# A minibinder interface on TM_0983

The binder covered a helical face and an adjoining loop of TM_0983, a putative bacterial sulfur carrier protein. On this surface, a small nonpolar patch lay within a rim of charged side chains.

Target sequence: MAKYQVTKTLDVRGEVCPVPDVETKRALQNMKPGEILEVWIDYPMSKERIPETVKKLGHEVLEIEEVGPSEWKIYIKVK

Starting minibinder, 86 residues: SPPLSEADREELRAFFRKYRDIFLRNFGLKGDADLDALAEEVVEGADKLVLELVLFVQENFEDNEAAFVDGMRGVIAFMRRRRAQQ

Folding the sequences together gives this model.
Amino acid sequence: MAKYQVTKTLDVRGEVCPVPDVETKRALQNMKPGEILEVWIDYPMSKERIPETVKKLGHEVLEIEEVGPSEWKIYIKVK
Amino acid sequence: SPPLSEADREELRAFFRKYRDIFLRNFGLKGDADLDALAEEVVEGADKLVLELVLFVQENFEDNEAAFVDGMRGVIAFMRRRRAQQ
């Protein structure tokens, strides 16, 4: 059962700062309020920095899900 | 990604001049000629995304030299990797 109705998936695994942060910002700019972005990451610092960027932009981080060794999904609700 | 305007290109050049000492100290550059060459490499390789990456580093890390350097190494590596794939 899917926890969220994801509107768009952004895969930034293999990327390091600042690419994941900026790609997340760009994806959110093209989305509508209420939509959900799923961001796939494997860089540990992105787990901390992407939420900071998202909150600064005024959006909501719904969850950071660990999906494997050194692999996470961040769910973001567009406001 | 859209190509850069001349104003955007000059903004990138100004960025390298503004943070000259950080670049000279941390990027294995032998002097201003090497810095100018690096700046032009970025200007030539940049689109709106690369510009946005540079501005993100400036806005978030300009007061933390280690973070600034790490961020800019990431930007340059990203740009070079993308160019090598073309």
């Amino acid at each position: 059962m899917a926890k969220y109705q994801v509107t768009k998936t952004l895969d930034v695994r293999g990327e390091v700062c600042p690419v994941p942060d900026v790609e997340t910002k760009r994806a959110l700019q093209n989305m509508k309020p209420g939509e959900i972005l799923e961001v796939w990451i494997d860089y540990p610092m992105s787990k901390e920095r992407i939420p900071e960027t998202v909150k600064k932009l005024g959006h909501e981080v719904l969850e950071i899900e660990e999906v494997g060794p050194s692999e996470w999904k961040i769910y973001i609700k567009v406001k | 990604s859209p190509p850069l305007s001349e104003a955007d290109r000059e903004e990138l050049r100004a960025f390298f001049r503004k943070y000259r000492d950080i670049f000279l100290r941390n990027f294995g550059l032998k002097g201003d000629a090497d810095l100018d060459a690096l700046a032009e490499e970025v200007v030539e390789g940049a689109d709106k995304l690369v510009l946005e990456l540079v501005l993100f580093v400036q806005e978030n890390f300009e007061d933390n030299e280690a973070a600034f350097v790490d961020g800019m190494r990431g930007v340059i590596a990203f740009m070079r990797r993308r160019r090598a794939q073309q």

Binder helices 3 and 4 formed the interface. Their Leu53, Phe56, Val57, Val75 and Phe78 covered the patch made by target Pro18, Val19 and Val22. At the rim, binder Glu52 paired with target Arg26, and binder Arg81 with target Glu15.

All structures and outcomes here were computed from models of the interface, not measured. Each mutant was built from and compared with the reference, the best design at that point, and its mutations were kept only if it became the new reference.

## The nonpolar patch and its borders

In this binder, L49E+L53K+F56R+G74E was predicted to reduce binding greatly. Binder Leu53 and Phe56 had covered the patch, Leu49 had rested against target Glu23 and Arg26, and binder Gly74 had grazed target Cys17 and Pro18. The mutant could not be placed reliably on the target. Burying charges against nonpolar groups probably cost too much, though no single mutation could be blamed.

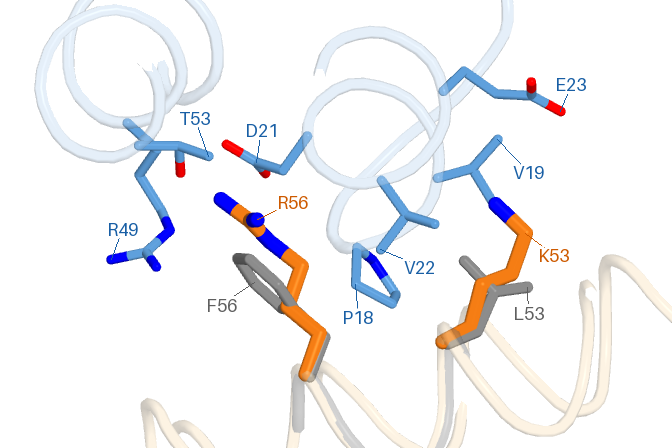
F56R and L53K, laid onto the reference pose near target Pro18, Val19, Asp21 and Val22, with old side chains gray, new ones orange and target residues blue. Dashes in these pictures mark polar contacts in a single prediction; the text follows the consensus of the predictions, so the two can differ.

Given S1D+D70E+G71Q+F78L, the mutant was expected to fall short of the reference. Binder Phe78 had leaned on target Val19, while the other replaced residues made only glancing contacts. No dependable model of the complex emerged. Because binder Gly71 lay beside target Cys17 and Pro18, a side chain there may have crowded the loop.

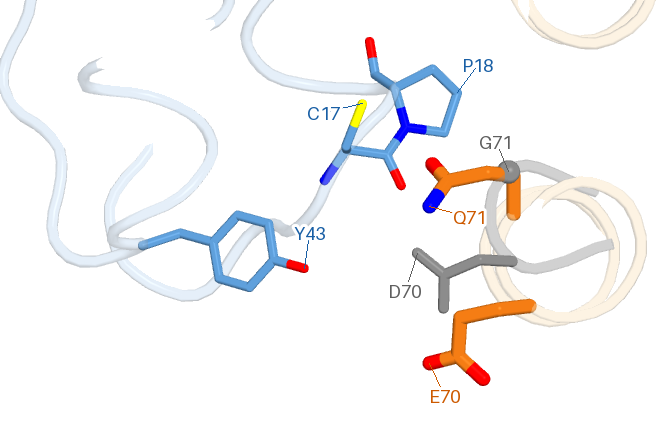
G71Q and D70E beside target Cys17, Pro18 and Tyr43.

L49Q+D70Q was evaluated for its effect on binding, and the prediction was unfavorable. Binder Leu49 had lain against target Glu23 and Arg26, whereas binder Asp70 had only brushed target Cys17. The new contacts were too uncertain to read. Charged side chains have hydrocarbon stems, which leucine may have covered better than polar glutamine could.

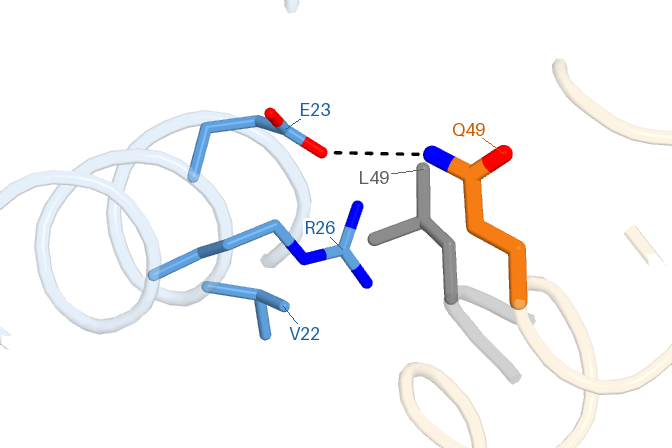
L49Q near target Val22, Glu23 and Arg26.

F78V+R81M was expected to leave the strength of the complex about unchanged. The smaller valine scarcely reached target Val19, and methionine gave up the salt bridge to target Glu15. The binder also shifted, taking its Leu49 off target Arg26. The contacts did not explain why these losses were tolerated, and the starting design remained the reference.

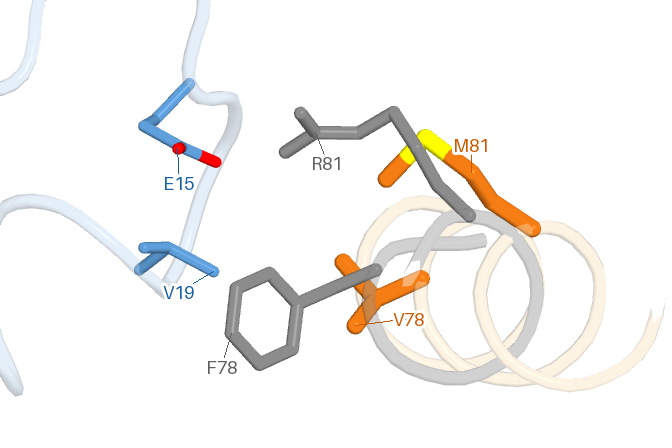
F78V and R81M with target Val19 and Glu15.

Bearing S1E+L53W+G71F+R81K, the binder was predicted to bind less strongly. Its Leu53 had fitted against target Pro18, Val19 and Val22, and its Gly71 had bordered the target loop. The mutant had no reliable binding arrangement, possibly because large rings at these sites held the helices off the surface.

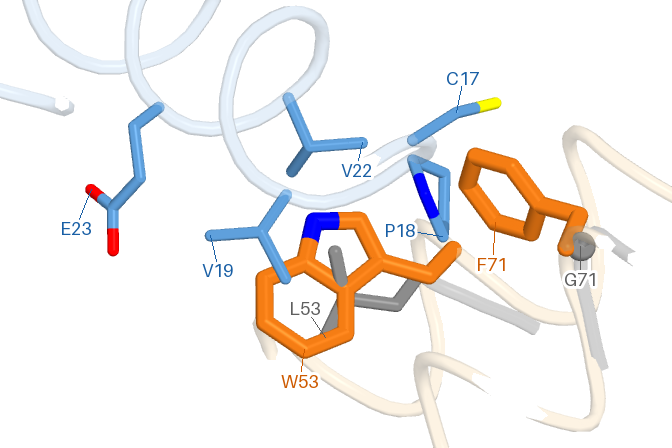
L53W and G71F, laid onto the reference pose near target Cys17, Pro18, Val19 and Val22.

In this binder, L53F+G74F sharply reduced predicted binding. Both original residues had faced target Pro18, leucine closely and glycine marginally, and the mutant could not be positioned with confidence. Since phenylalanine kept both sites nonpolar, size or shape was the likelier problem.

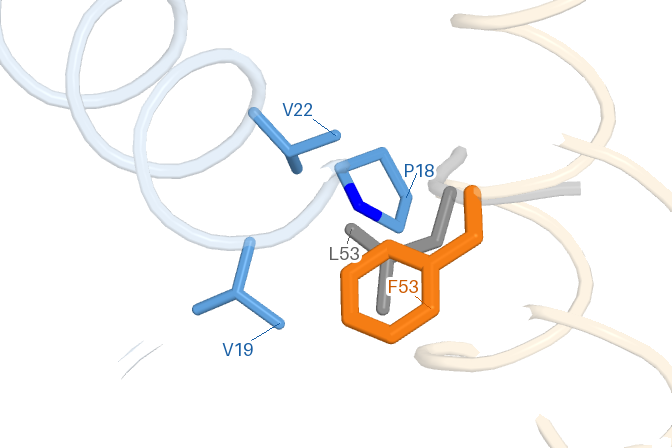
L53F at target Pro18, Val19 and Val22.

## Helix 3 and the basic rim

Given K48S+L53M, the mutant was expected to surpass the reference. Binder Lys48 had barely met target Arg26, a like charge, whereas Ser48 formed a hydrogen bond to it. Binder Met53 kept leucine's contacts with target Pro18, Val19 and Val22. The new bond, relief of repulsion or the adaptable shape of methionine could each have helped. This mutant became the reference.

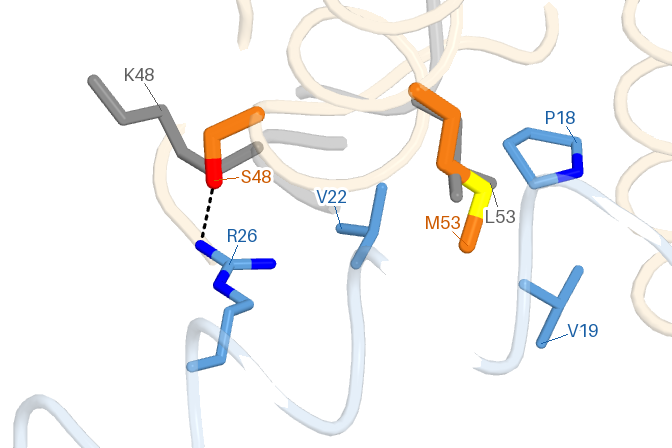
L53M and K48S with target Pro18, Val19, Val22 and Arg26.

When E52D+A67M was evaluated, the prediction was strongly favorable. In the reference, binder Glu52 had touched target Val22 and formed salt bridges with target Lys25 and Arg26; the shorter aspartate kept only the bridge to Arg26. Binder Met67 just reached target Met45, where alanine had made no lasting contact. Aspartate may have fitted the rim better, but the contacts did not account for so large a gain. Both mutations were carried forward.

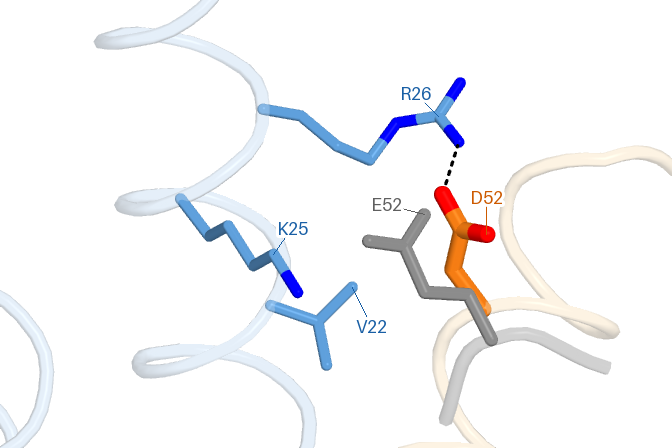
E52D beside target Val22, Lys25 and Arg26.

S48E+F61W was expected to weaken the complex. Binder Ser48 had been hydrogen bonded to target Arg26, partly through backbone, but glutamate hardly touched that residue despite its complementary charge. Binder Trp61 met target Cys17 and Arg49 as phenylalanine had. The lost hydrogen bonding was thus the more visible explanation, although the larger ring could have contributed.

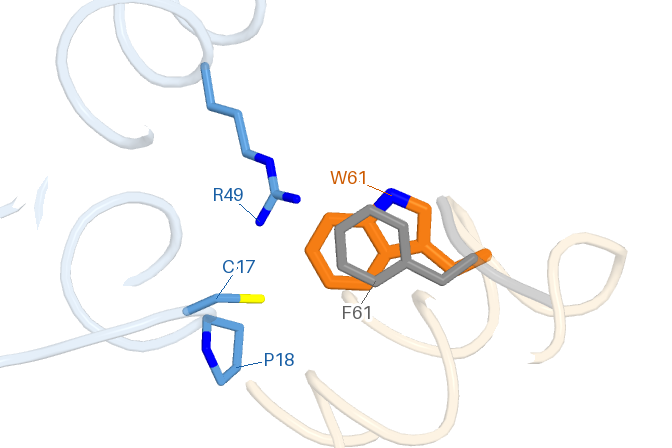
F61W near target Cys17, Pro18 and Arg49.

Bearing L49E+F56I+G74L+V75L, the binder was predicted to bind far less strongly. The mutations put a charge where leucine had met target Glu23 and Arg26, removed the ring over target Pro18, Asp21 and Val22, and enlarged the helix 4 side chains beside that proline. No trustworthy complex was obtained, and any of these changes might have spoiled the fit.

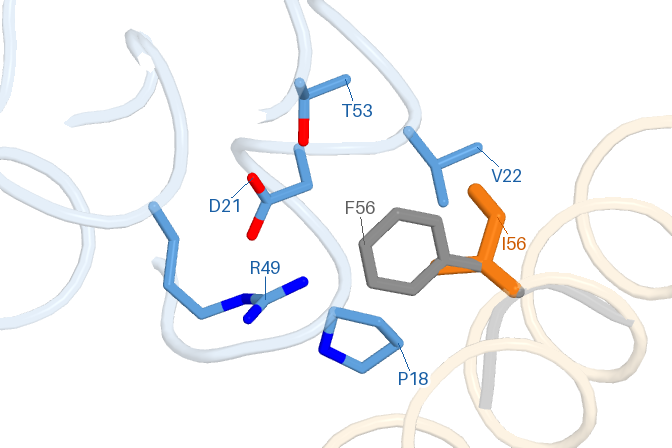
F56I, laid onto the reference pose near target Pro18, Asp21 and Val22.

In this binder, L49Y+M53V caused a large drop in predicted binding. Binder Leu49 had covered target Glu23 and Arg26, and binder Met53 had spanned the patch; where their replacements lay was uncertain. Short, branched valine may have fitted the patch poorly and destabilized the helix, while tyrosine may have been too bulky for the rim.

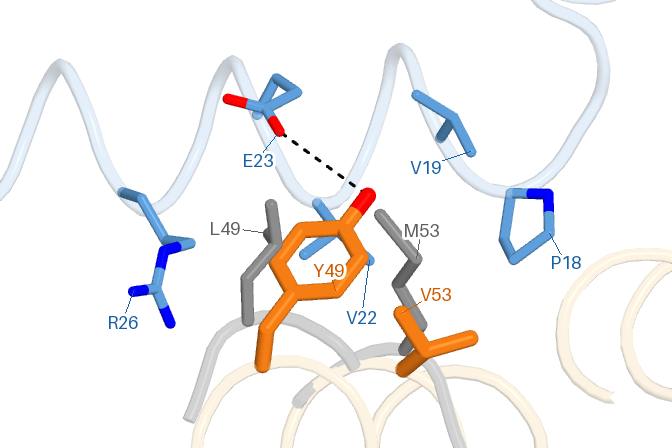
L49Y and M53V with target Pro18, Val19, Val22, Glu23 and Arg26.

Given D52E+L55R, the mutant was expected to fall far short of the reference. Binder Glu52 regained target Val22 and Lys25 while still pairing with Arg26. However, binder Ser48 lost its backbone hydrogen bond to that arginine, and binder Leu49 left target Glu23. The longer acid may have displaced its neighbors. Binder position 55 made no persistent contact before or after, but an indirect effect of arginine could not be excluded.

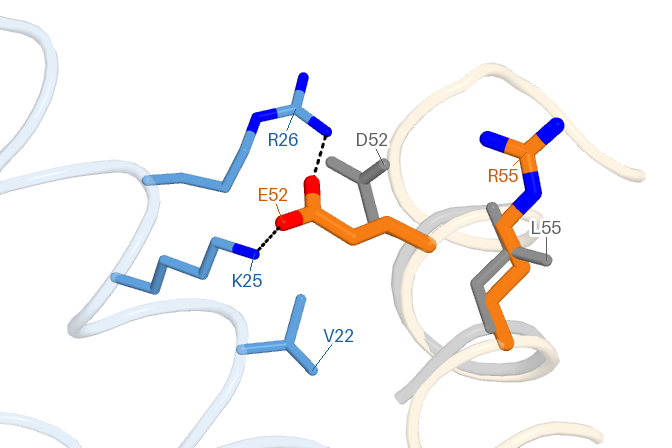
D52E and L55R with target Val22, Lys25 and Arg26.

## Helix 4 and the target loop

P2E+S5T+A33I+V75A was evaluated, and the computed effect was favorable. Of these binder positions, only 75 steadily touched the target, and alanine sat against target Pro18 as valine had. Alanine suits helices and may have allowed a closer approach, but the contacts gave no clear explanation, and the other mutations might have acted through the fold. All four entered the reference.

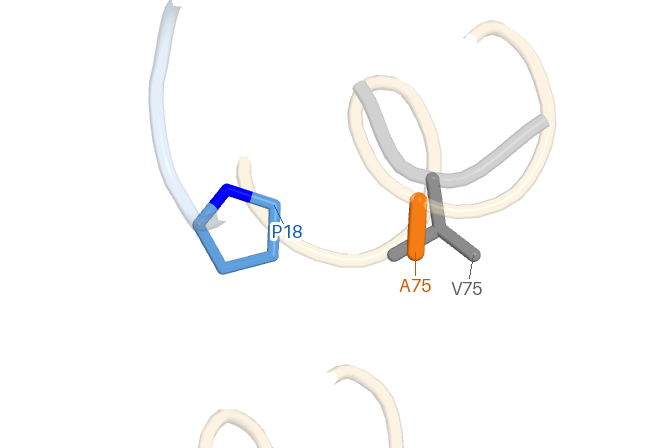
V75A beside target Pro18.

## The end of helix 3 and its surroundings

F56A+N60Q was expected to weaken the complex greatly. Binder Phe56 had covered target Pro18, Asp21 and Val22, whereas alanine only skimmed the proline and valine. Binder Asn60 had hydrogen bonded to target Lys56, and glutamine turned instead to target Arg49. Binder Ala75 also lost its packing against target Pro18. Removing the ring probably left a gap that loosened the central interface.

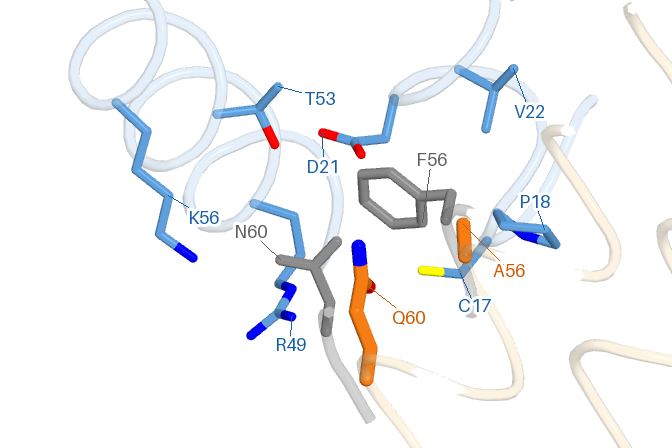
F56A and N60Q with target Pro18, Asp21, Val22, Arg49 and Lys56.

Bearing N60T+F61W+M67R+R81A, the binder was modelled as binding much less strongly. Its Arg67 exchanged methionine's packing on target Met45 for salt bridges to target Glu48 and Glu52, but came close to the like charge of target Arg49. Binder Trp61, Phe56 and Asp70 also gained contacts. Against this, the hydrogen bonds to target Lys56 and Arg26, the salt bridge to target Glu15 and the packing of binder Leu49 on target Glu23 disappeared. These losses and the repulsion apparently outweighed the gains.

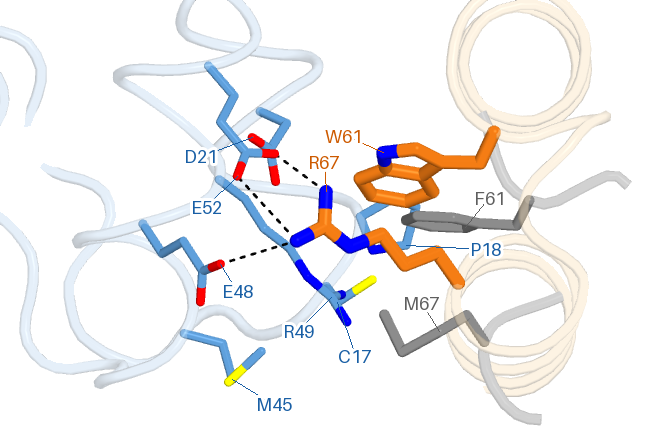
F61W and M67R near target Cys17, Met45, Glu48, Arg49 and Glu52.

In this binder, L49E+N60Y was predicted to reduce binding severely. In place of asparagine's hydrogen bond, binder Tyr60 made a backbone hydrogen bond to target Lys56 and lay against target Lys25, Lys56 and Leu57. Binder Phe56 and Met67 gained contacts too. Yet binder Glu49 lost leucine's hold on the rim, perhaps repelled by target Glu23. Binder Ser48 released target Arg26, and binder Met53 left target Val22, suggesting that one edge had engaged at the other's expense.

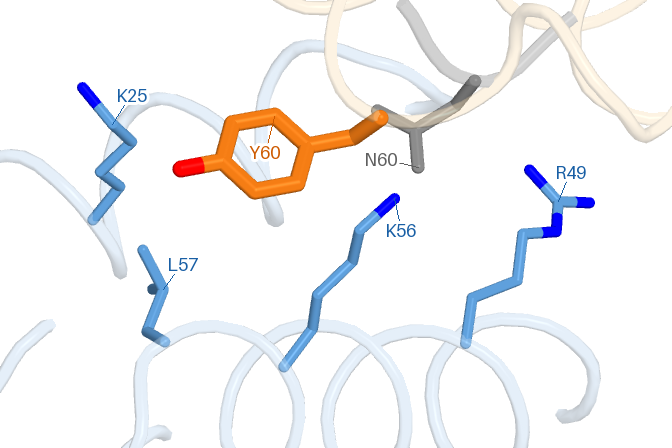
N60Y among target Lys25, Arg49, Lys56 and Leu57.

Given D52E+F56Y+F61W+R81V, the mutant was expected to fall far below the reference. Binder Tyr56 kept the ring's contacts and added hydrogen bonds to target Asp21 and Arg49. Binder Glu52 added packing on target Val22 and Arg26, and binder Trp61 kept phenylalanine's partners. Valine lost the salt bridge to target Glu15, a loss tolerated in F78V+R81M. The contacts therefore left the result unexplained, though burying a hydroxyl and enlarging fitted side chains can both be costly.

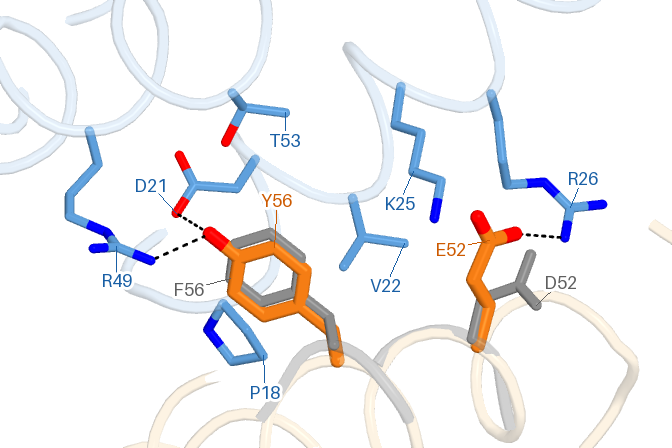
F56Y and D52E with target Pro18, Asp21, Val22, Arg26 and Arg49.

## The whole interface

The best design carried P2E+S5T+A33I+K48S+E52D+L53M+A67M+V75A. Its interface was modelled with confidence, and it was predicted to bind far better than the starting design.

Final sequence: SEPLTEADREELRAFFRKYRDIFLRNFGLKGDIDLDALAEEVVEGADSLVLDMVLFVQENFEDNEAMFVDGMRGAIAFMRRRRAQQ

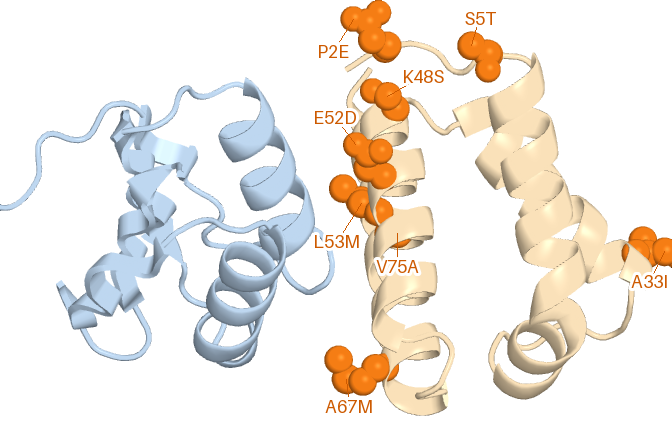
The final complex, with the target pale blue, the binder pale orange and side chains that differ from the start as orange spheres.

The predictions favored a closely fitted nonpolar cover for target Pro18, Val19 and Val22. The binder supplied it with flexible Met53, aromatic Phe56, Val57, small Ala75 and Phe78, while keeping glycine at positions 71 and 74. At target Arg26, the favored binder arrangement was a small hydrogen bonding residue at 48, leucine at 49 and a short acid at 52. On the other side, binder Asn60 bonded to target Lys56, binder Phe61 met target Cys17 and Arg49, and binder Met67 rested on target Met45. Binder Phe78 and Arg81 seemed less essential.

Because mutations always came in groups, the features to avoid were inferences: charges over the patch, larger residues at binder positions 71 and 74, rings or valine at 53, tryptophan at 61, and replacement of Leu49, Phe56 or Asn60. The predictions consistently favored preserving the fit around target Pro18 and Arg26 over trading it for contacts elsewhere.